The target was a PilZ domain-containing protein from Acidobacteriota, though the sequence used may be just one domain of it. The binder was a 94-residue helical minibinder.

Target: MLVGNVILMGDRTSNDDSRGMSVRDRRFCIRYPFASDAVVLDLETGSRTEGVTSDLSMGGIFVCTSKPLPSNTRVRITLTRKDQKLDGLGMVRIVKPRIGMGIEFLDLEQPHYGVLRRWIEQLGKSR

Starting binder: QEEEEEEEDDEEIKRQLKKIFKMFLENFKEELAEVGKEGKPEEKKELEELLEEIEKMFRWYAEQVGSGDLARFFRREIEKFRKEIEEELEEEEE

Predicted complex (target, then binder):
């Protein structure tokens, strides 16, 4: 048996009907190591979860917490790093029980989008 | 001036990692207490696998921040975290 993902044959060469899948560009976000304080508010229950991020992308974050919220939970996120703050709406997409949750950004107002972009630009520079 | 800012970022990273390790340690102790001395081998094995996943995540993070003092800090904290967990596991078996 051939090893690994090469056997998939679904070599993504071409010619498929993935045309409607261009929206998959939203997952083109590169993830960078990133630590910030995080407060996640469940918008339906009012439940508040605190954690620390482990990585960041233009499309979302992963929040380390022992008690992640369920998948598809709509949340309000507040990230704090040094004296900068990012605040916005998101949705829990990935849940790793007892480890954390991946949250997709849904709506960021312009000032906070600017903070995100600057963080990503700084993280993308090599040391 | 830029060197001073990088040193402050490293200290911030260390501070945040200590918070994450502390959080996972406290949560692990709570789960271990729930498993208790009556816990089945499968439940204890699941906790060890959780520890391995946490260590993999932090090891990856340490590799991204490079080498030197910060990487040695990461390795020391991971080792301390695992040692404390192993001590807790032995106490629960008694």

The site spanned target strand residues P33, A35–D37, E50–S54, C64 and I99, plus loop residues including G4, T65–K67, K82 and R98. All structures here were computed, not measured, so read every effect on binding as a prediction. Each step was compared with the parent, meaning the best design up to that point.

## Step 1: E12Y

The first replacement put tyrosine at binder E12 in helix 1. The starting design could not be placed reliably on the target, so E12 had no assignable contacts.

The modelled interface improved greatly, and this became the parent. Y12 only brushed target A35 and R81, too little to explain the gain. Removing a negative charge near target D37 may have helped.

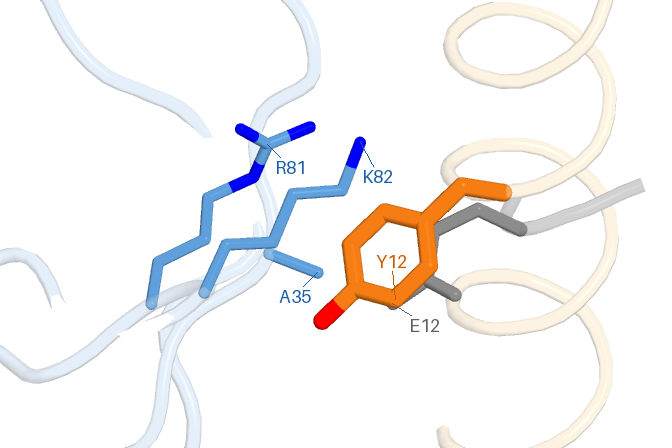
E12Y near target A35, R81 and K82, with the old side chain gray, the new one orange and target residues blue. The close-ups each come from a single predicted structure, whose polar contacts are dashed; a bond that most other predictions lack is treated as absent in the text.

## Step 2: M57I

Binder M57, in helix 2, lay against target I99. Replacing it with isoleucine was computed to be unfavorable, and the parent stayed.

I57 still reached I99, but the binder shifted. Its K19 gained a salt bridge to target D37, while its I13 lost target P33, F34 and A35. A shorter, branched side chain may fit here less easily than flexible methionine.

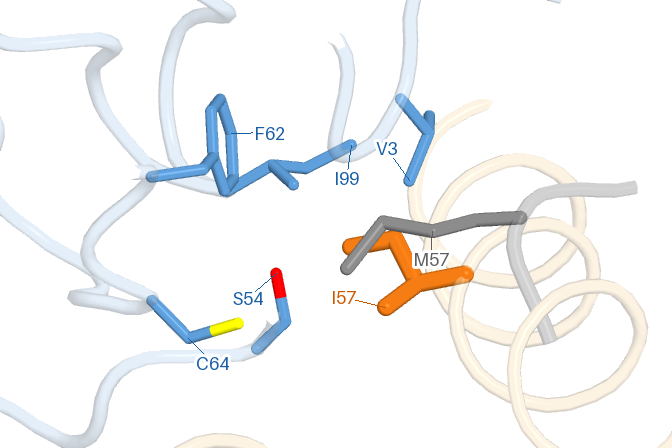
M57I with target V3, S54, F62, C64 and I99.

## Step 3: M23L, L47F, Y61L

Binder M23 in helix 1 grazed target C64. In helix 2, L47 had no lasting target contact, and Y61 rested against and hydrogen-bonded to target S54 and D55.

The modelled interface improved, and all three replacements were carried forward. L23 grazed S66, F47 stayed off the target, and L61 kept only nonpolar contact with S54. In the shifted pose, binder Y12 and Q16 hydrogen-bonded to target D37, while D9 traded its salt bridge with target K82 for simple packing. The new hydrogen bonds may have offset the losses, but no single replacement can take the credit.

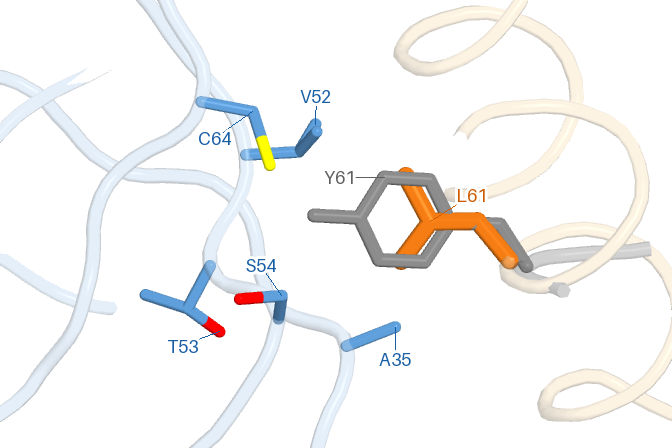
Y61L with target A35, V52, T53, S54 and C64.

## Step 4: E31Q, E53A, L61F

Binder E31 formed a salt bridge with target R98, E53 leaned on target I99, and L61 met target S54.

This combination was computed to be strongly unfavorable, leaving no reliable binding pose. Neutralizing E31, trimming E53 or crowding S54 with a ring could each have contributed.

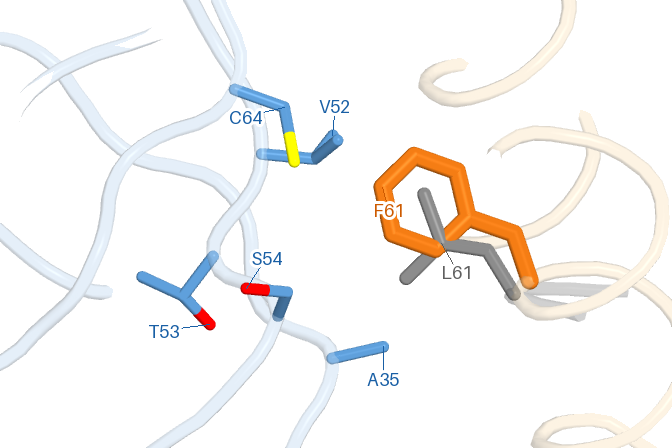
L61F laid onto the parent's pose, with target A35, V52, T53, S54 and C64.

## Step 5: I54L

Binder I54, in helix 2, made no consistent target contact. With leucine there, the modelled interface deteriorated sharply.

L54 just reached target I99, and the binder moved, losing the hydrogen bonds from Y12 and Q16 to target D37. Different branching may have altered how the helices sat together.

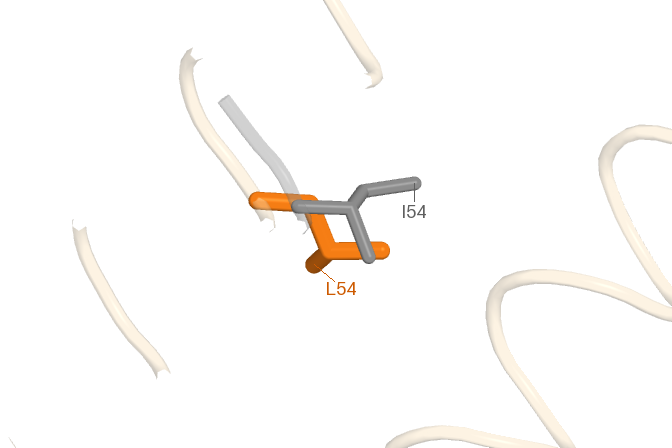
I54L, with no target residue close enough to draw.

## Step 6: D9E, L17I, L70V

In helix 1, binder D9 touched target K82 and L17 sat against target V52. L70, in helix 3, had no stable target contact.

The result was computed to be unfavorable. E9 formed salt bridges with target R81 and K82, but I17 lost V52, and V70 remained off the target. As the pose shifted, Y12 lost its hydrogen bond to D37 and binder K19 its salt bridge to target E50. The added charge pairs apparently did not cover these losses.

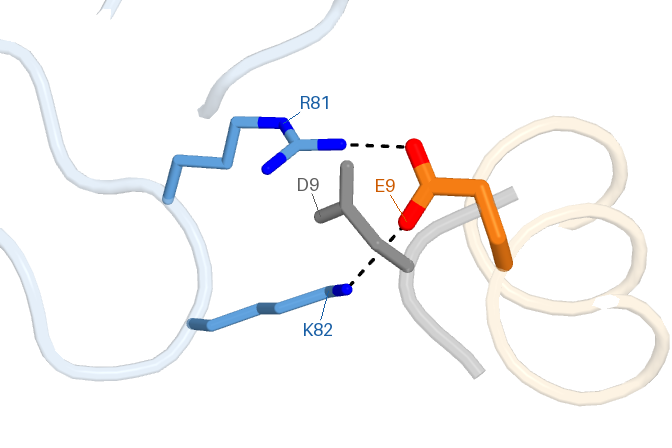
D9E with target R81 and K82.

## Step 7: Y12I, I20D, F24R

All three sat in binder helix 1. Y12 hydrogen-bonded to target D37, I20 covered target E50, G51 and V52, and F24 nestled among target C64, T65, S66 and I99.

The modelled interface deteriorated badly, and no dependable pose emerged. A hydrogen-bonding group was gone and charges had entered nonpolar contacts, with D20 near acidic E50 and R24 near basic R98. Any of these could have been responsible.

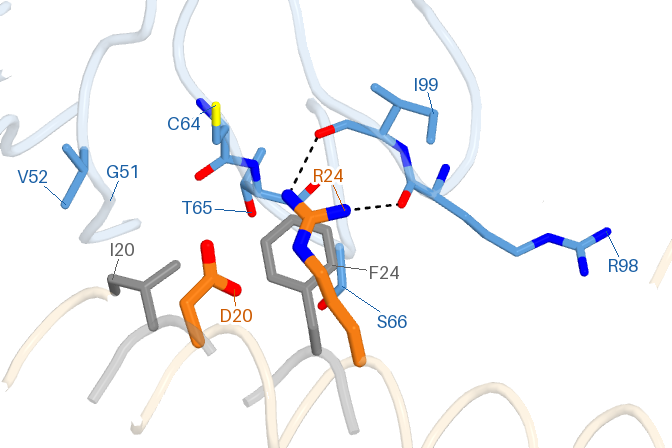
F24R and I20D with target G51, V52, C64, T65, S66, R98 and I99.

## Step 8: E26R

Binder E26, in helix 1, had no persistent target contact. Reversing its charge was computed to be very unfavorable.

R26 found no partner either, while binder I13 gained target A35 and N27 gained a hydrogen bond to target S66. The contacts did not explain the drop.

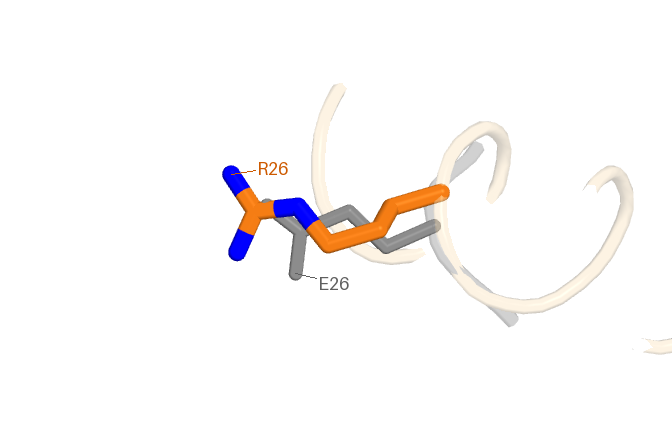
E26R, with no target residue within drawing range.

## Step 9: L23F, F24H, E46R

Binder L23 skimmed target S66, F24 occupied the C64–I99 patch, and E46 in helix 2 had no regular target contact.

A steep deterioration of the modelled interface followed, with no trustworthy pose. Smaller, more polar histidine may have suited the patch poorly, though it was not tested alone.

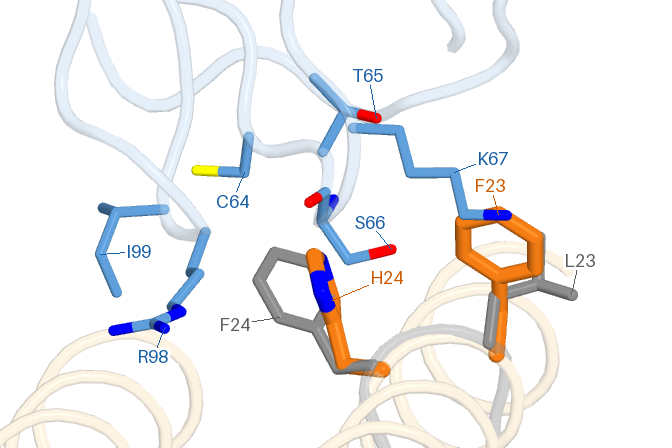
F24H and L23F laid onto the parent's pose, with target C64–K67, R98 and I99.

## Step 10: I13M, E46K, M57I

Binder I13 touched target S36, E46 lacked a steady partner, and M57 pressed against target C64 and I99.

Together, the replacements were computed to be highly unfavorable. M13 added target A35 and K46 made no lasting contact, while I57 only grazed C64 and I99. That looser fit agreed with step 2, but the other replacements may have shared the blame.

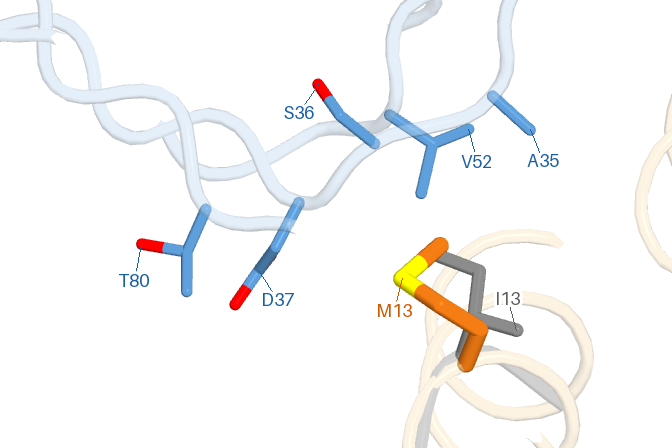
I13M with target A35, S36, D37, V52 and T80.

## Step 11: E48V

Binder E48, in helix 2, did not engage the target steadily. With valine, the modelled interface deteriorated so far that the binder could not be placed with confidence.

No direct contact accounted for this. Valine favors helices less than glutamate does, which may have mattered.

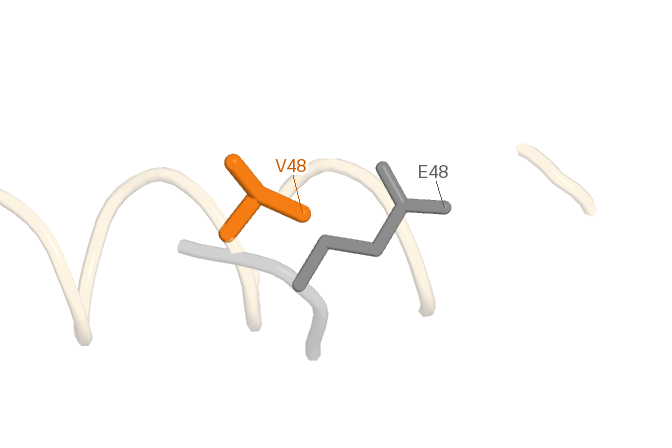
E48V, with no target residue near enough to show.

## Step 12: E46L

This step changed only binder E46, which had no sustained target contact. Leucine was computed to be strongly unfavorable.

L46 made no sustained contact either, so the cause was unclear. A longer-range attraction to target R98 may have been lost.

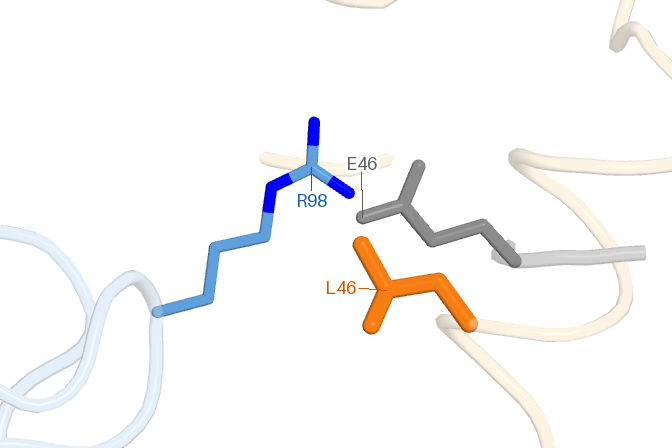
E46L with target R98.

## Step 13: K19V

Binder K19, in helix 1, formed a salt bridge with target E50. Valine made the modelled interface deteriorate severely, and no reliable pose remained.

Being short and uncharged, valine cannot pair with E50. Losing that bridge was the likely cause, perhaps along with a weaker helix.

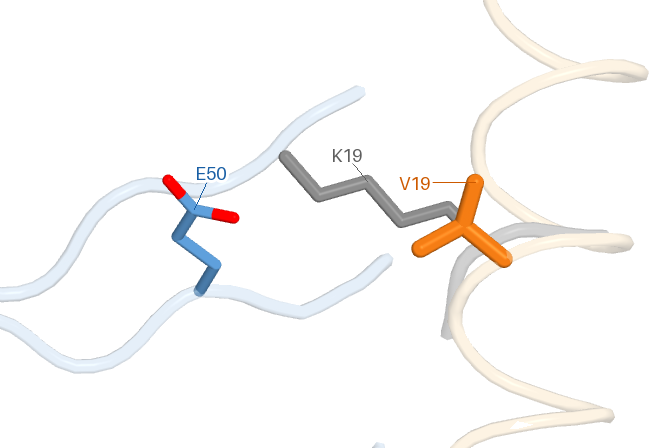
K19V laid onto the parent's pose, with target E50.

## Step 14: E46D

Here binder E46, without a steady target partner, was shortened but kept its charge. The change was computed to be very unfavorable.

D46 stayed off the target, yet the pose shifted, and Y12 and Q16 lost their hydrogen bonds to target D37. Charge alone therefore could not explain position 46. Glutamate's combination of charge, length and helix preference may have counted.

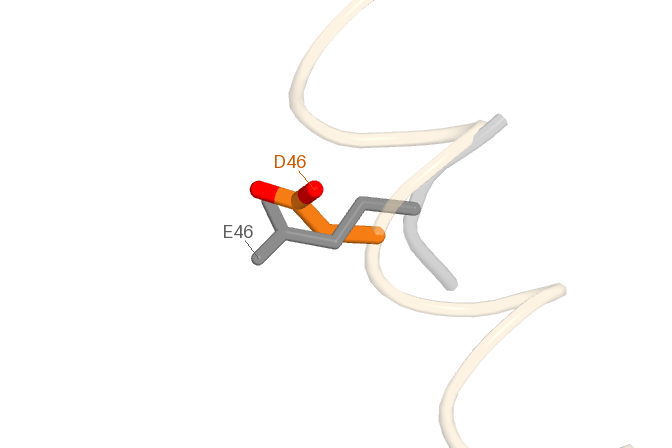
E46D, with no target residue close enough to appear.

## Step 15: F24M

Binder F24 contacted target C64, T65, S66 and I99. On its replacement by methionine, the modelled interface deteriorated greatly.

M24 kept C64 and I99 but lost T65 and S66, and the shifted binder gave up its hydrogen bonds to D37. A flexible chain probably covered this patch less well than the flat phenyl ring.

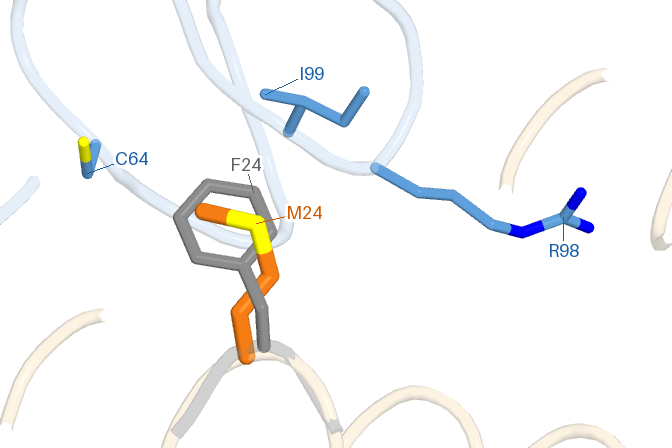
F24M with target C64, R98 and I99.

## Step 16: F24W, N27W, E31Y

Along binder helix 1, F24 filled the C64–I99 patch, N27 lay against target S66 and K67, and E31 paired with target R98.

These larger aromatics were computed to be strongly unfavorable. W24 lost T65 but hydrogen-bonded to the R98 backbone, W27 touched S66 and R98, and Y31 merely brushed R98, without a salt bridge. Farther away, Y12 lost its bond to D37 and L17 lost V52. The added bulk may have pushed the helix out of position.

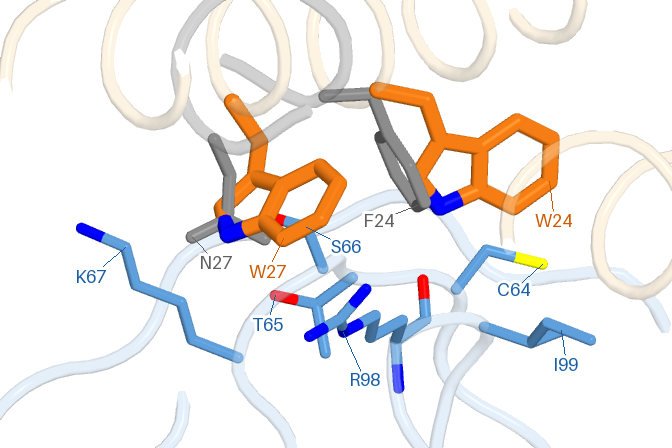
F24W and N27W with target C64–K67, R98 and I99.

## What this target wants

The best design came from step 3 and carried E12Y, M23L, L47F and Y61L. Its modelled interface was confidently placed and greatly improved over the start.

Final binder: QEEEEEEEDDEYIKRQLKKIFKLFLENFKEELAEVGKEGKPEEKKEFEELLEEIEKMFRWLAEQVGSGDLARFFRREIEKFRKEIEEELEEEEE

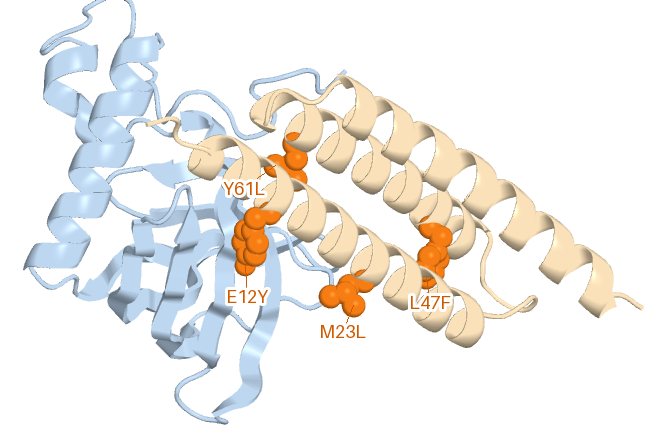
The final complex, with the target pale blue, the binder pale orange and side chains that differ from the start as orange spheres.

The predictions favored a nonpolar center on binder helix 1, with L17 and I20 against target V52 and phenylalanine at 24 over C64, T65, S66 and I99. Polar anchors flanked it: Y12 and Q16 hydrogen-bonding to target D37, K19 pairing with E50, and E31 with R98. On helix 2, the preferred design used L50, E53 and unbranched M57 around target I99, and W60, L61 and Q64 across target P33 and S54. Many of these positions were never varied alone, so their individual roles remained uncertain.

The predictions argued against replacing F24, removing the lysine at 19, or gaining salt bridges to R81 and K82 at the expense of the D37 hydrogen bonds. They also favored leaving binder E26, E46, E48 and I54 alone, even though none steadily touched the target.